An antibody Fv against a rubrerythrin diiron-binding domain-containing protein

The surface covered by this antibody Fv is largely helical and rich in lysine and arginine, whose charged tips and long aliphatic stems lie among hydrophobic and small polar side chains. It belongs to a rubrerythrin diiron-binding domain-containing protein from an Omnitrophica bacterium. Nothing here is measured in a laboratory: the structures and the effect of each change are computed.

Target sequence: MKYLRKDKFSKPFTASDILNLALEKEKSSYEFYSKIIEQTKNASLLKLLKQLKDAELGHIRAIKALISK

Starting Fv: VH: QVQLVQSGAEVKKPGSSVKVSCKASGGTFSNSEFGWVRQAPGQGLEWVGSVNRNNGKANYARKFQGRVTITADKSSNIAYMELTSLRFEDTAVYYCARNFYYRDSSGRYLLTYALDVWGQGTTVTVSS VL: QSALTQPPSASGSPGQSVTISCTGTYNDSLDGNSISWYQQHAGKVPKLMIFEVSKRPSGVPDRFSGSKSGNTASLTVSGLQAEDEADYYCSSGDLVKDIMVFGGGTKLTVL

The two are predicted to dock like this:
């Protein structure tokens, strides 16, 4: 998470800045679910966590496609 | 179609540096990455790193972190790989290759992390 | 090393099918990764045979097929021909970490 503005001379976010920030957030979420999955024994919760992880992977692919345009 | 043409063979001493070039021509390279792969004599393929042509972002295999720099010139479509502090075990053929986009069945364009076009290779020999 | 393990060699007679395995280091280590296969004849540059687990580039014969089950990706060469004699490498691309890794290679001999 980026800090709120610390001084009045900070540049506004470009579209590229926003997409790269979003990409890093999605990667962090993907890795978070991967870690939690390793520690989870409950079958129903594991199924849900794998679904959430797969959704994050889909978001990562979509953002990467936009950045590469 | 797209062709990748690499610079010529190099003979280097231990401790020196080498810079290999790779020029893309004959087609559209946009939305692709240059990958670098090496192969020591009698050995397998080893990924060195990559660079995104459009934004210059590079990624490196951990083994090469700190010794390799991979760059691209967007206007000329030339990529460069520079390897420093050369060792005997750096003797290899160095390939550049294209990491391309594919449109999947859902209509998304995805970077494949597959290398569909390969340069001819550049032999780098490190000997004293 | 988060390596991909391939058998060092494989063999088959003309007309047979041969399957080459590519195994990750732990359960689900290939999940979400792009798997590709490369053919390399002696003295030649590698050629992409399969990408994204099972897709064939234009010009690759349909007797080359790829699959994945659990932690193992497989390349199957059916109707084996003399020109299939080559080294075969798998690779795994991690789009979260933006890295690739190759397997150690399998020398396919046509008997």
């Amino acid at each position: 998470m980026k800090y709120l503005r610390k001084d009045k001379f900070s540049k506004p976010f470009t579209a590229s800045d926003i997409l790269n920030l979003a990409l890093e957030k999605e990667k962090s979420s993907y890795e978070f679910y991967s870690k939690i999955i390793e520690q989870t024994k409950n079958a129903s919760l594991l199924k849900l966590l794998k679904q959430l992880k797969d959704a994050e992977l889909g978001h990562i692919r979509a953002i990467k496609a936009l950045i590469s345009k | 179609q797209v062709q990748l043409v690499q610079s010529g063979a190099e003979v280097k001493k231990p401790g020196s540096s080498v810079k290999v070039s790779c020029k893309a021509s004959g087609g559209t390279f946009s939305n692709s990455e240059f990958g670098w792969v090496r192969q020591a004599p009698g050995q397998g393929l080893e990924w060195v790193g990559s660079v995104n042509r459009n934004n210059g972002k590079a990624n490196y295999a951990r083994k090469f972190q700190g010794r390799v720099t991979i760059t691209a010139d967007k206007s000329s479509n030339i990529a460069y790989m520079e390897l420093t502090s050369l060792r005997f075990e750096d003797t290899a053929v160095y390939y550049c290759a294209r990491n391309f986009y594919y449109r999947d069945s859902s209509g998304r364009y995805l970077l494949t992390y597959a290398l569909d076009v390969w340069g001819q290779g550049t032999t780098v020999t490190v000997s004293s | 090393q988060s390596a991909l393990t391939q058998p060092p060699s494989a063999s088959g007679s003309p007309g047979q099918s041969v399957t080459i395995s590519c195994t990750g280091t732990y359960n689900d280590s290939l999940d979400g990764n792009s798997i590709s296969w490369y053919q390399q004849h002696a003295g030649k540059v590698p050629k992409l045979m399969i990408f994204e687990v099972s897709k064939r580039p234009s010009g690759v014969p349909d007797r080359f097929s790829g699959s994945k089950s659990g932690n193992t990706a497989s390349l199957t060469v059916s109707g084996l021909q003399a020109e299939d004699e080559a080294d075969y490498y798998c690779s795994s691309g991690d789009l979260v970490k933006d890295i690739m890794v190759f397997g150690g290679g399998t020398k396919l001999t046509v008997l």

Residues are numbered sequentially along each chain, without an antibody numbering scheme. At the start, the light-chain CDR3 lies against target K27, Y30, E31, L57, R61 and K64, while the heavy chain reaches target R61, K64 and S68. Each mutant is made from, and compared with, the best design so far, called the template.

The first mutant is light-chain L95->W + K97->H. The leucine rests on target L57 and R61, and the lysine grazes target E31. The pair is predicted to be neutral for binding and is not kept. Tryptophan reproduces the leucine's contacts, and histidine adds a hydrogen bond to target E31, perhaps worth little where water competes for it.

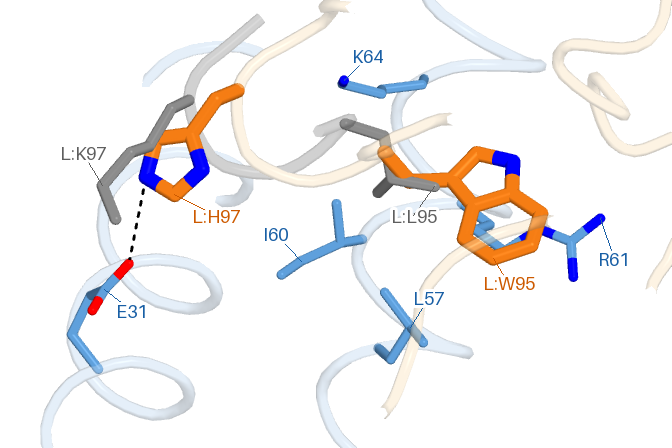
Light-chain L95->W + K97->H, with old side chains in gray, new ones in orange, and target E31, L57, I60, R61 and K64 in blue. These views use one predicted model apiece and draw its polar contacts as dashes; some don't hold up in repeat predictions, and the text doesn't count them.

Light-chain G32->A adds a methyl group to a CDR1 residue that only brushes target L57 and R61. It strengthens predicted binding and enters the template. The alanine has no steady target contact, but the Fv shifts: heavy-chain Y109 and light-chain D28 gain backbone hydrogen bonds to target S68 and Y30, respectively, while heavy-chain Y101 loses its bond to target S68. The benefit is probably indirect, through loop shape.

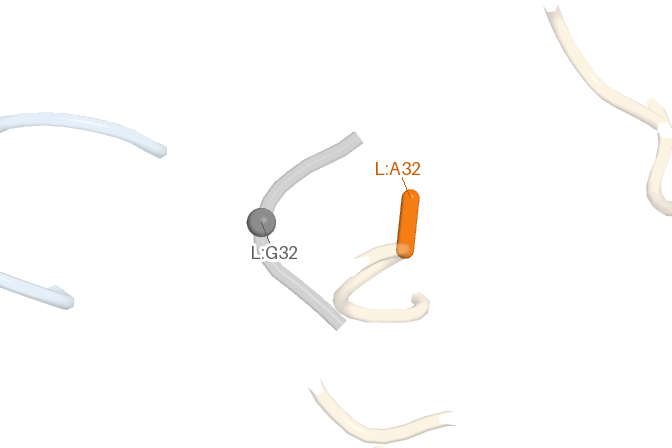
Light-chain G32->A, with the old binder laid onto the new pose and no target residue near enough to draw.

Light-chain S29->Y + D98->N replaces a serine lying against target Y30 and an aspartate that forms salt bridges with target K27 and K64. Affinity is estimated to be far lower than that of the template. The mutant cannot be placed on the target with confidence. Losing the charge between two lysines is a plausible cause, though the bulky tyrosine may also interfere.

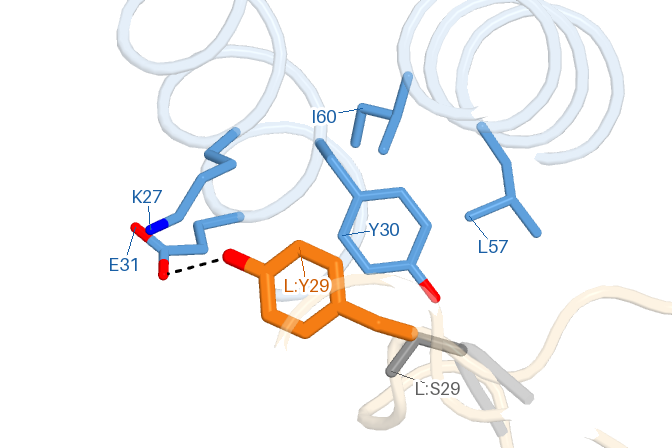
Light-chain S29->Y beside target K27, Y30, E31, L57 and I60.

Heavy-chain Y101->L + L110->N alters CDR3 residues that rest on target S68 and A65, respectively. Modelled binding is stronger than the template's, and both are carried forward. The new leucine covers target A65, S68 and K69, while the asparagine makes little contact. The Fv shifts again, and heavy-chain S32, N52 and N54 gain hydrogen bonds at target I67 and S68. A closer fit around the helix end probably outweighs bonds lost elsewhere, but neither substitution can be credited alone.

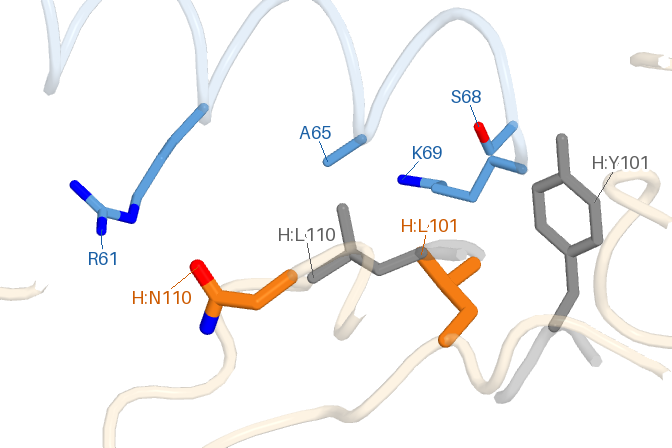
Heavy-chain Y101->L + L110->N beside target R61, A65, S68 and K69.

Heavy-chain L111->Y + light-chain L95->F exchanges two leucines for aromatics. The first touches target S68, and the second lies on target R61 and K64, its backbone hydrogen-bonded to the latter. Against the template, this mutant likely loses on predicted binding. Both rings touch more of the target, but that backbone bond disappears, as does packing between light-chain V96 and target K27. Broader contact evidently does not ensure a better fit.

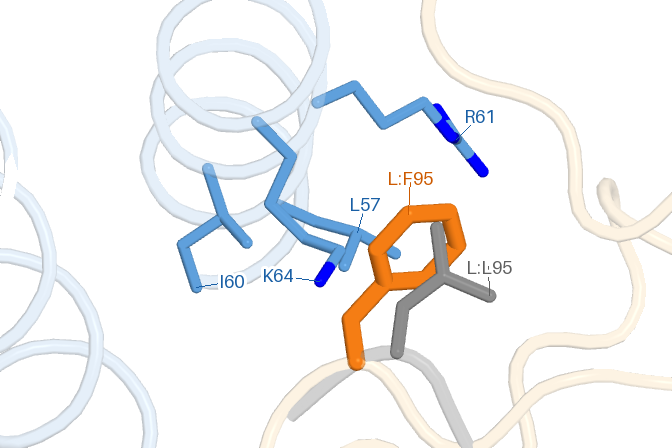
Light-chain L95->F beside target L57, I60, R61 and K64.

Light-chain A32->G restores the original glycine where alanine now skims target L57. Computed binding is essentially unaltered, so the template keeps alanine. Glycine also makes only glancing contact, and the earlier advantage of the methyl group seems to have depended on the surrounding sequence or pose.

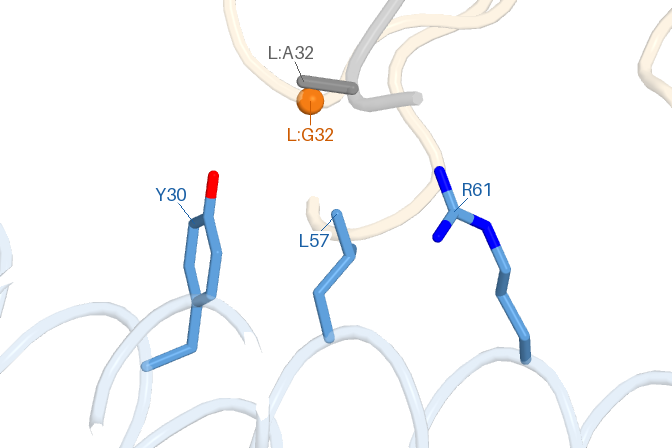
Light-chain A32->G beside target Y30, L57 and R61.

Heavy-chain L111->Y + light-chain A32->G changes the leucine on target S68 together with the alanine near target L57. The combination is predicted to be favorable for binding and becomes the template. The tyrosine lies along target R61, K64, A65 and S68, and its backbone hydrogen-bonds to that arginine. Light-chain D31 and E52 gain salt bridges to target K53 and R61, respectively. Since glycine alone is neutral, the tyrosine probably supplies the gain, at least in this background. That also casts suspicion on light-chain F95 in the earlier pairing.

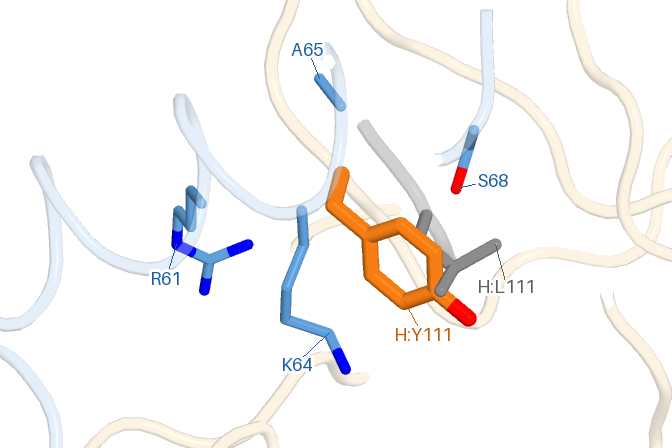
Heavy-chain L111->Y beside target R61, K64, A65 and S68.

Heavy-chain T112->Y enlarges the next CDR3 residue, which has no lasting contact with the target. It weakens modelled binding. The new ring reaches target R61, but heavy-chain Y111 loses its hold on target S68, suggesting that the added bulk displaces a better-placed neighbor.

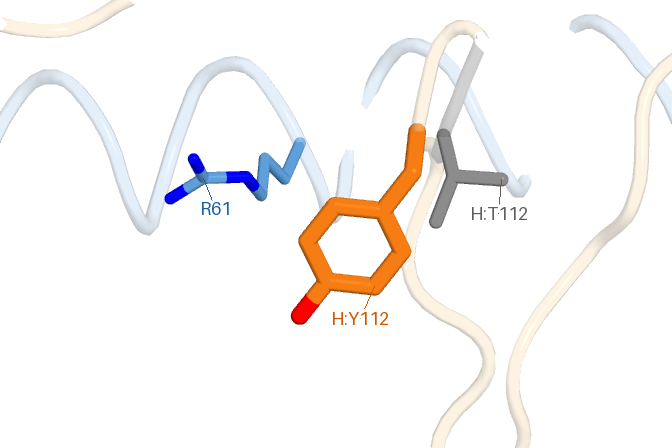
Heavy-chain T112->Y beside target R61.

In heavy-chain S32->F + heavy-chain N54->A + light-chain L95->W, the serine and asparagine being replaced hydrogen-bond to the target backbone from I67 to K69, and the leucine covers target L57, R61 and K64. Estimated affinity is lower than that of the template. Tryptophan extends to target I60, but phenylalanine and alanine hardly meet the target, and heavy-chain Y111 loses some packing. The missing hydrogen bonds at the helix end are a likely cost.

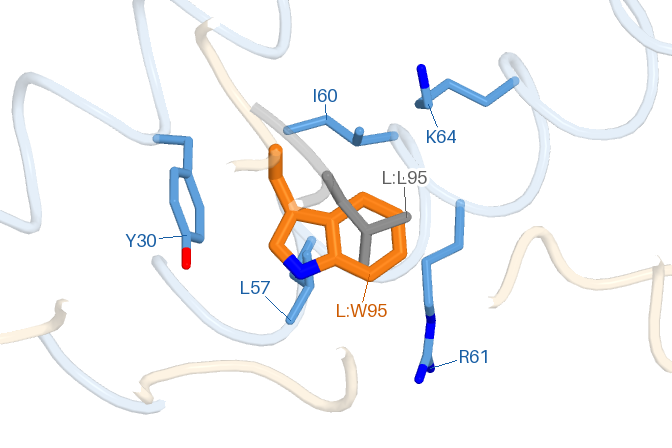
Light-chain L95->W beside target Y30, L57, I60, R61 and K64.

Heavy-chain N55->K + Y111->N replaces an asparagine at the edge of target I67 and the tyrosine spanning target R61 to S68. Compared with the template, predicted binding is much weaker. The lysine remains peripheral, the new asparagine finds no steady partner, and the Fv moves, breaking hydrogen bonds from heavy-chain S32 and N54. Removal of the ring is the likelier cause, although added positive charge may also suit this basic surface poorly.

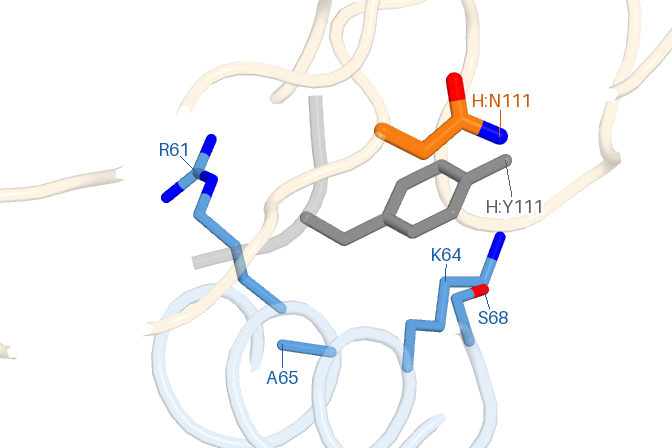
Heavy-chain Y111->N beside target R61, K64, A65 and S68.

Heavy-chain N31->L + light-chain E52->P + light-chain L95->R affects, in order, a faint contact with target S68, a salt bridge to target R61, and packing on target L57, R61 and K64. The mutant is expected to lose heavily to the template on binding, and no reliable pose emerges. Removing an acid and adding a base near target R61 could create repulsion, and proline could distort the light-chain CDR2.

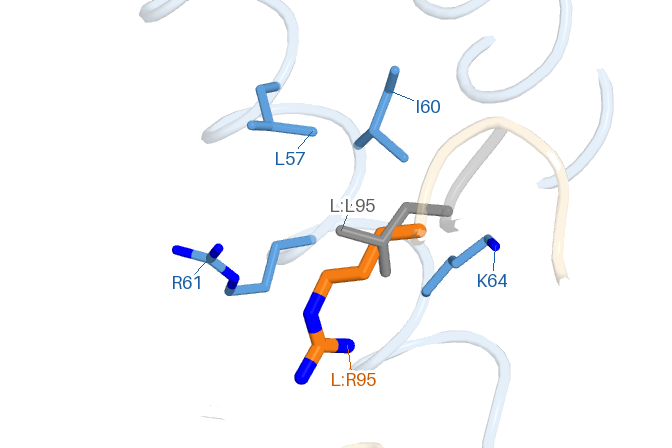
Light-chain L95->R beside target L57, I60, R61 and K64.

Heavy-chain Y111->V + light-chain S34->A shrinks the tyrosine lying along the helix and a serine that just reaches target R61. Computed binding is far weaker. Valine retains target K64 and A65 but loses the contacts with target R61 and S68, and alanine has no steady contact. A small hydrophobic side chain apparently cannot stand in for the ring, though the serine's share is unresolved.

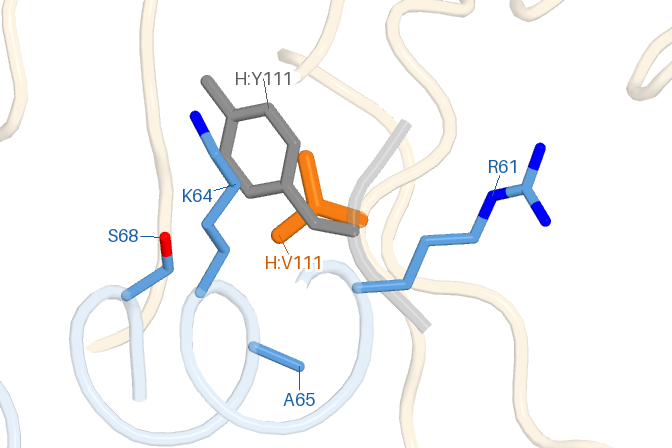
Heavy-chain Y111->V beside target R61, K64, A65 and S68.

Heavy-chain S30->H + light-chain E52->W changes a serine grazing target K69 and the glutamate paired with target R61. The pair is modelled as neutral for binding, and the template stands. Histidine stays marginal, while tryptophan packs against target R61 and light-chain S34 gains a hydrogen bond to it. These contacts may compensate for the lost salt bridge.

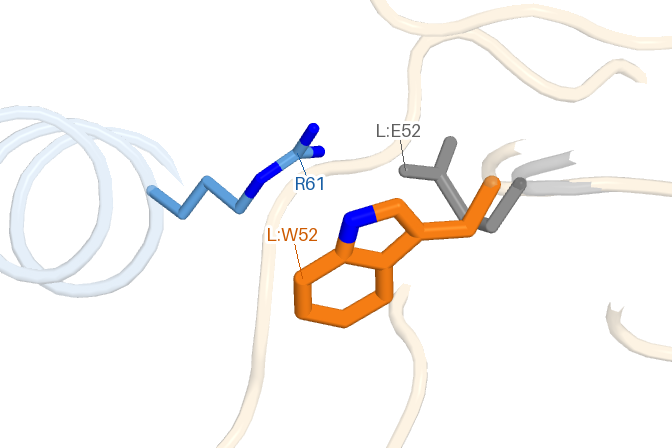
Light-chain E52->W beside target R61.

Heavy-chain N52->D + light-chain S34->D + light-chain L95->D puts acids in place of an asparagine bonded to the backbone of target I67, a serine near target R61, and the leucine on target L57, R61 and K64. This weakens predicted binding, even though light-chain D95 forms salt bridges with target R61 and K64. Heavy-chain N52 and N54 had both bonded to target I67, and both bonds are gone. Charge pairing probably fails to repay these losses and the cost of stripping water from carboxylates.

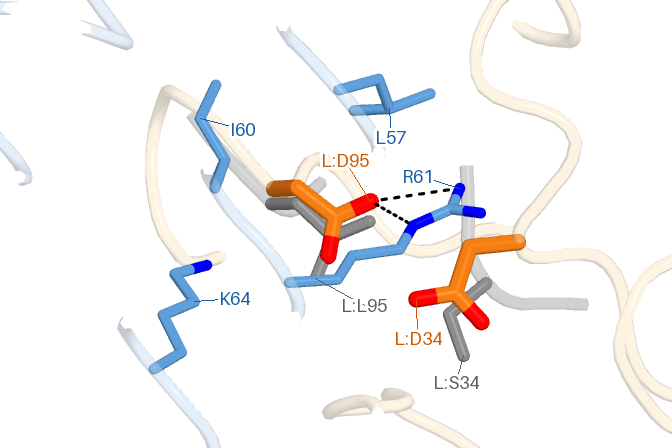
Light-chain L95->D + S34->D beside target L57, I60, R61 and K64.

Heavy-chain N110->V + light-chain L95->Y + light-chain I99->L involves an asparagine brushing target R61 and A65, the same leucine, and an isoleucine without steady target contact. Affinity is estimated to be higher than that of the template, and all three are kept. Valine packs against target R61, tyrosine adds target I60 to the patch the leucine covered, and light-chain L99 stays off the target. Fuller packing around the arginine may explain the gain, but the contributions are not separated.

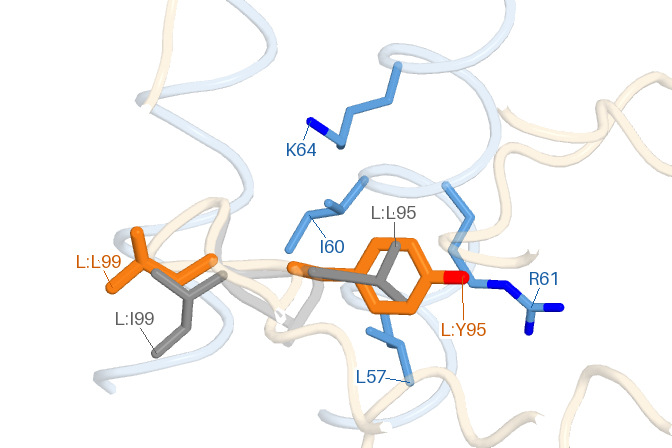
Light-chain L95->Y + I99->L beside target L57, I60, R61 and K64.

Heavy-chain N31->S + heavy-chain T112->S + light-chain Y95->F trims two residues with little or no target contact and takes the hydroxyl from the tyrosine on target L57, I60, R61 and K64. Relative to the template, computed binding is weaker. Both serines remain marginal, and phenylalanine misses target I60. This hints that the hydroxyl helps seat the ring, although the serines could act through loop shape.

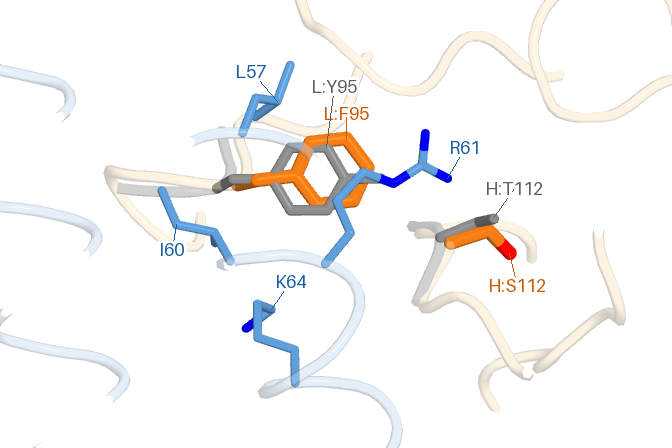
Light-chain Y95->F + heavy-chain T112->S beside target L57, I60, R61 and K64.

Heavy-chain N52->D + Y111->E replaces the asparagine bonded to target I67 and the tyrosine on target R61, K64, A65 and S68. The mutant likely loses to the template by a wide margin in predicted binding. Glutamate forms a salt bridge with target K64 but lacks the ring's packing, aspartate has no steady contact, and heavy-chain S32 and N54 lose hydrogen bonds. Again, an ion pair seems a poor exchange for a close fit.

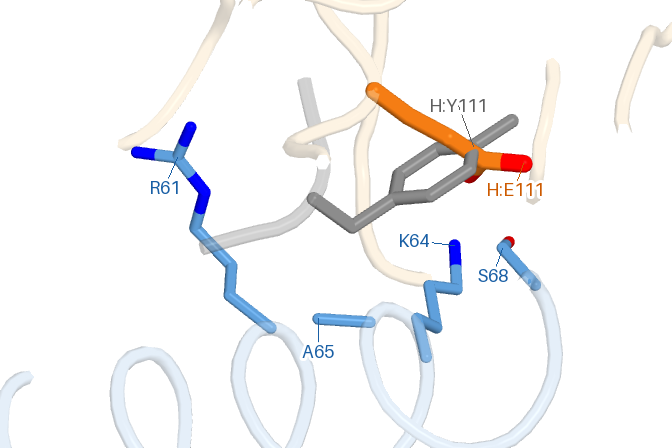
Heavy-chain Y111->E beside target R61, K64, A65 and S68.

The best design overall carries heavy-chain Y101->L + L110->V + L111->Y and light-chain L95->Y + I99->L, with light-chain position 32 back at glycine. It is predicted to bind far better than the starting Fv, with moderate confidence in the modelled interface.

Final Fv: VH: QVQLVQSGAEVKKPGSSVKVSCKASGGTFSNSEFGWVRQAPGQGLEWVGSVNRNNGKANYARKFQGRVTITADKSSNIAYMELTSLRFEDTAVYYCARNFLYRDSSGRYVYTYALDVWGQGTTVTVSS VL: QSALTQPPSASGSPGQSVTISCTGTYNDSLDGNSISWYQQHAGKVPKLMIFEVSKRPSGVPDRFSGSKSGNTASLTVSGLQAEDEADYYCSSGDYVKDLMVFGGGTKLTVL

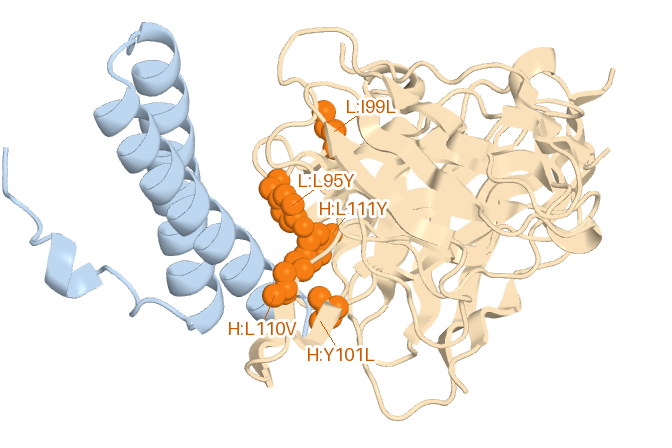
The final complex, with the target in pale blue, the binder in pale orange, and side chains that differ from the start as orange spheres.

The predictions favor a binder that packs along the target helix from L57 to S68 and secures both edges with polar contacts. Tyrosine at heavy-chain 111 has the strongest support, since every mutant that replaces it fares much worse, though each carries a second change. Tyrosine at light-chain 95 and aliphatic residues at heavy-chain 101 and 110 complete the packing, on evidence from combined substitutions. Heavy-chain S32, N52 and N54 supply small hydrogen-bonding side chains for the backbone at the helix end. Light-chain D98 offers an acid to target K27 and K64, and light-chain D31 to target K53, whereas light-chain 52 appears able to meet target R61 with either an acid or an aromatic ring.

The predictions disfavor mutants with small or acidic residues at heavy-chain 111, a bulky ring at heavy-chain 112, or phenylalanine or a charge of either sign at light-chain 95. Basic as this surface is, they do not reward new salt bridges gained at the expense of packing and backbone hydrogen bonds.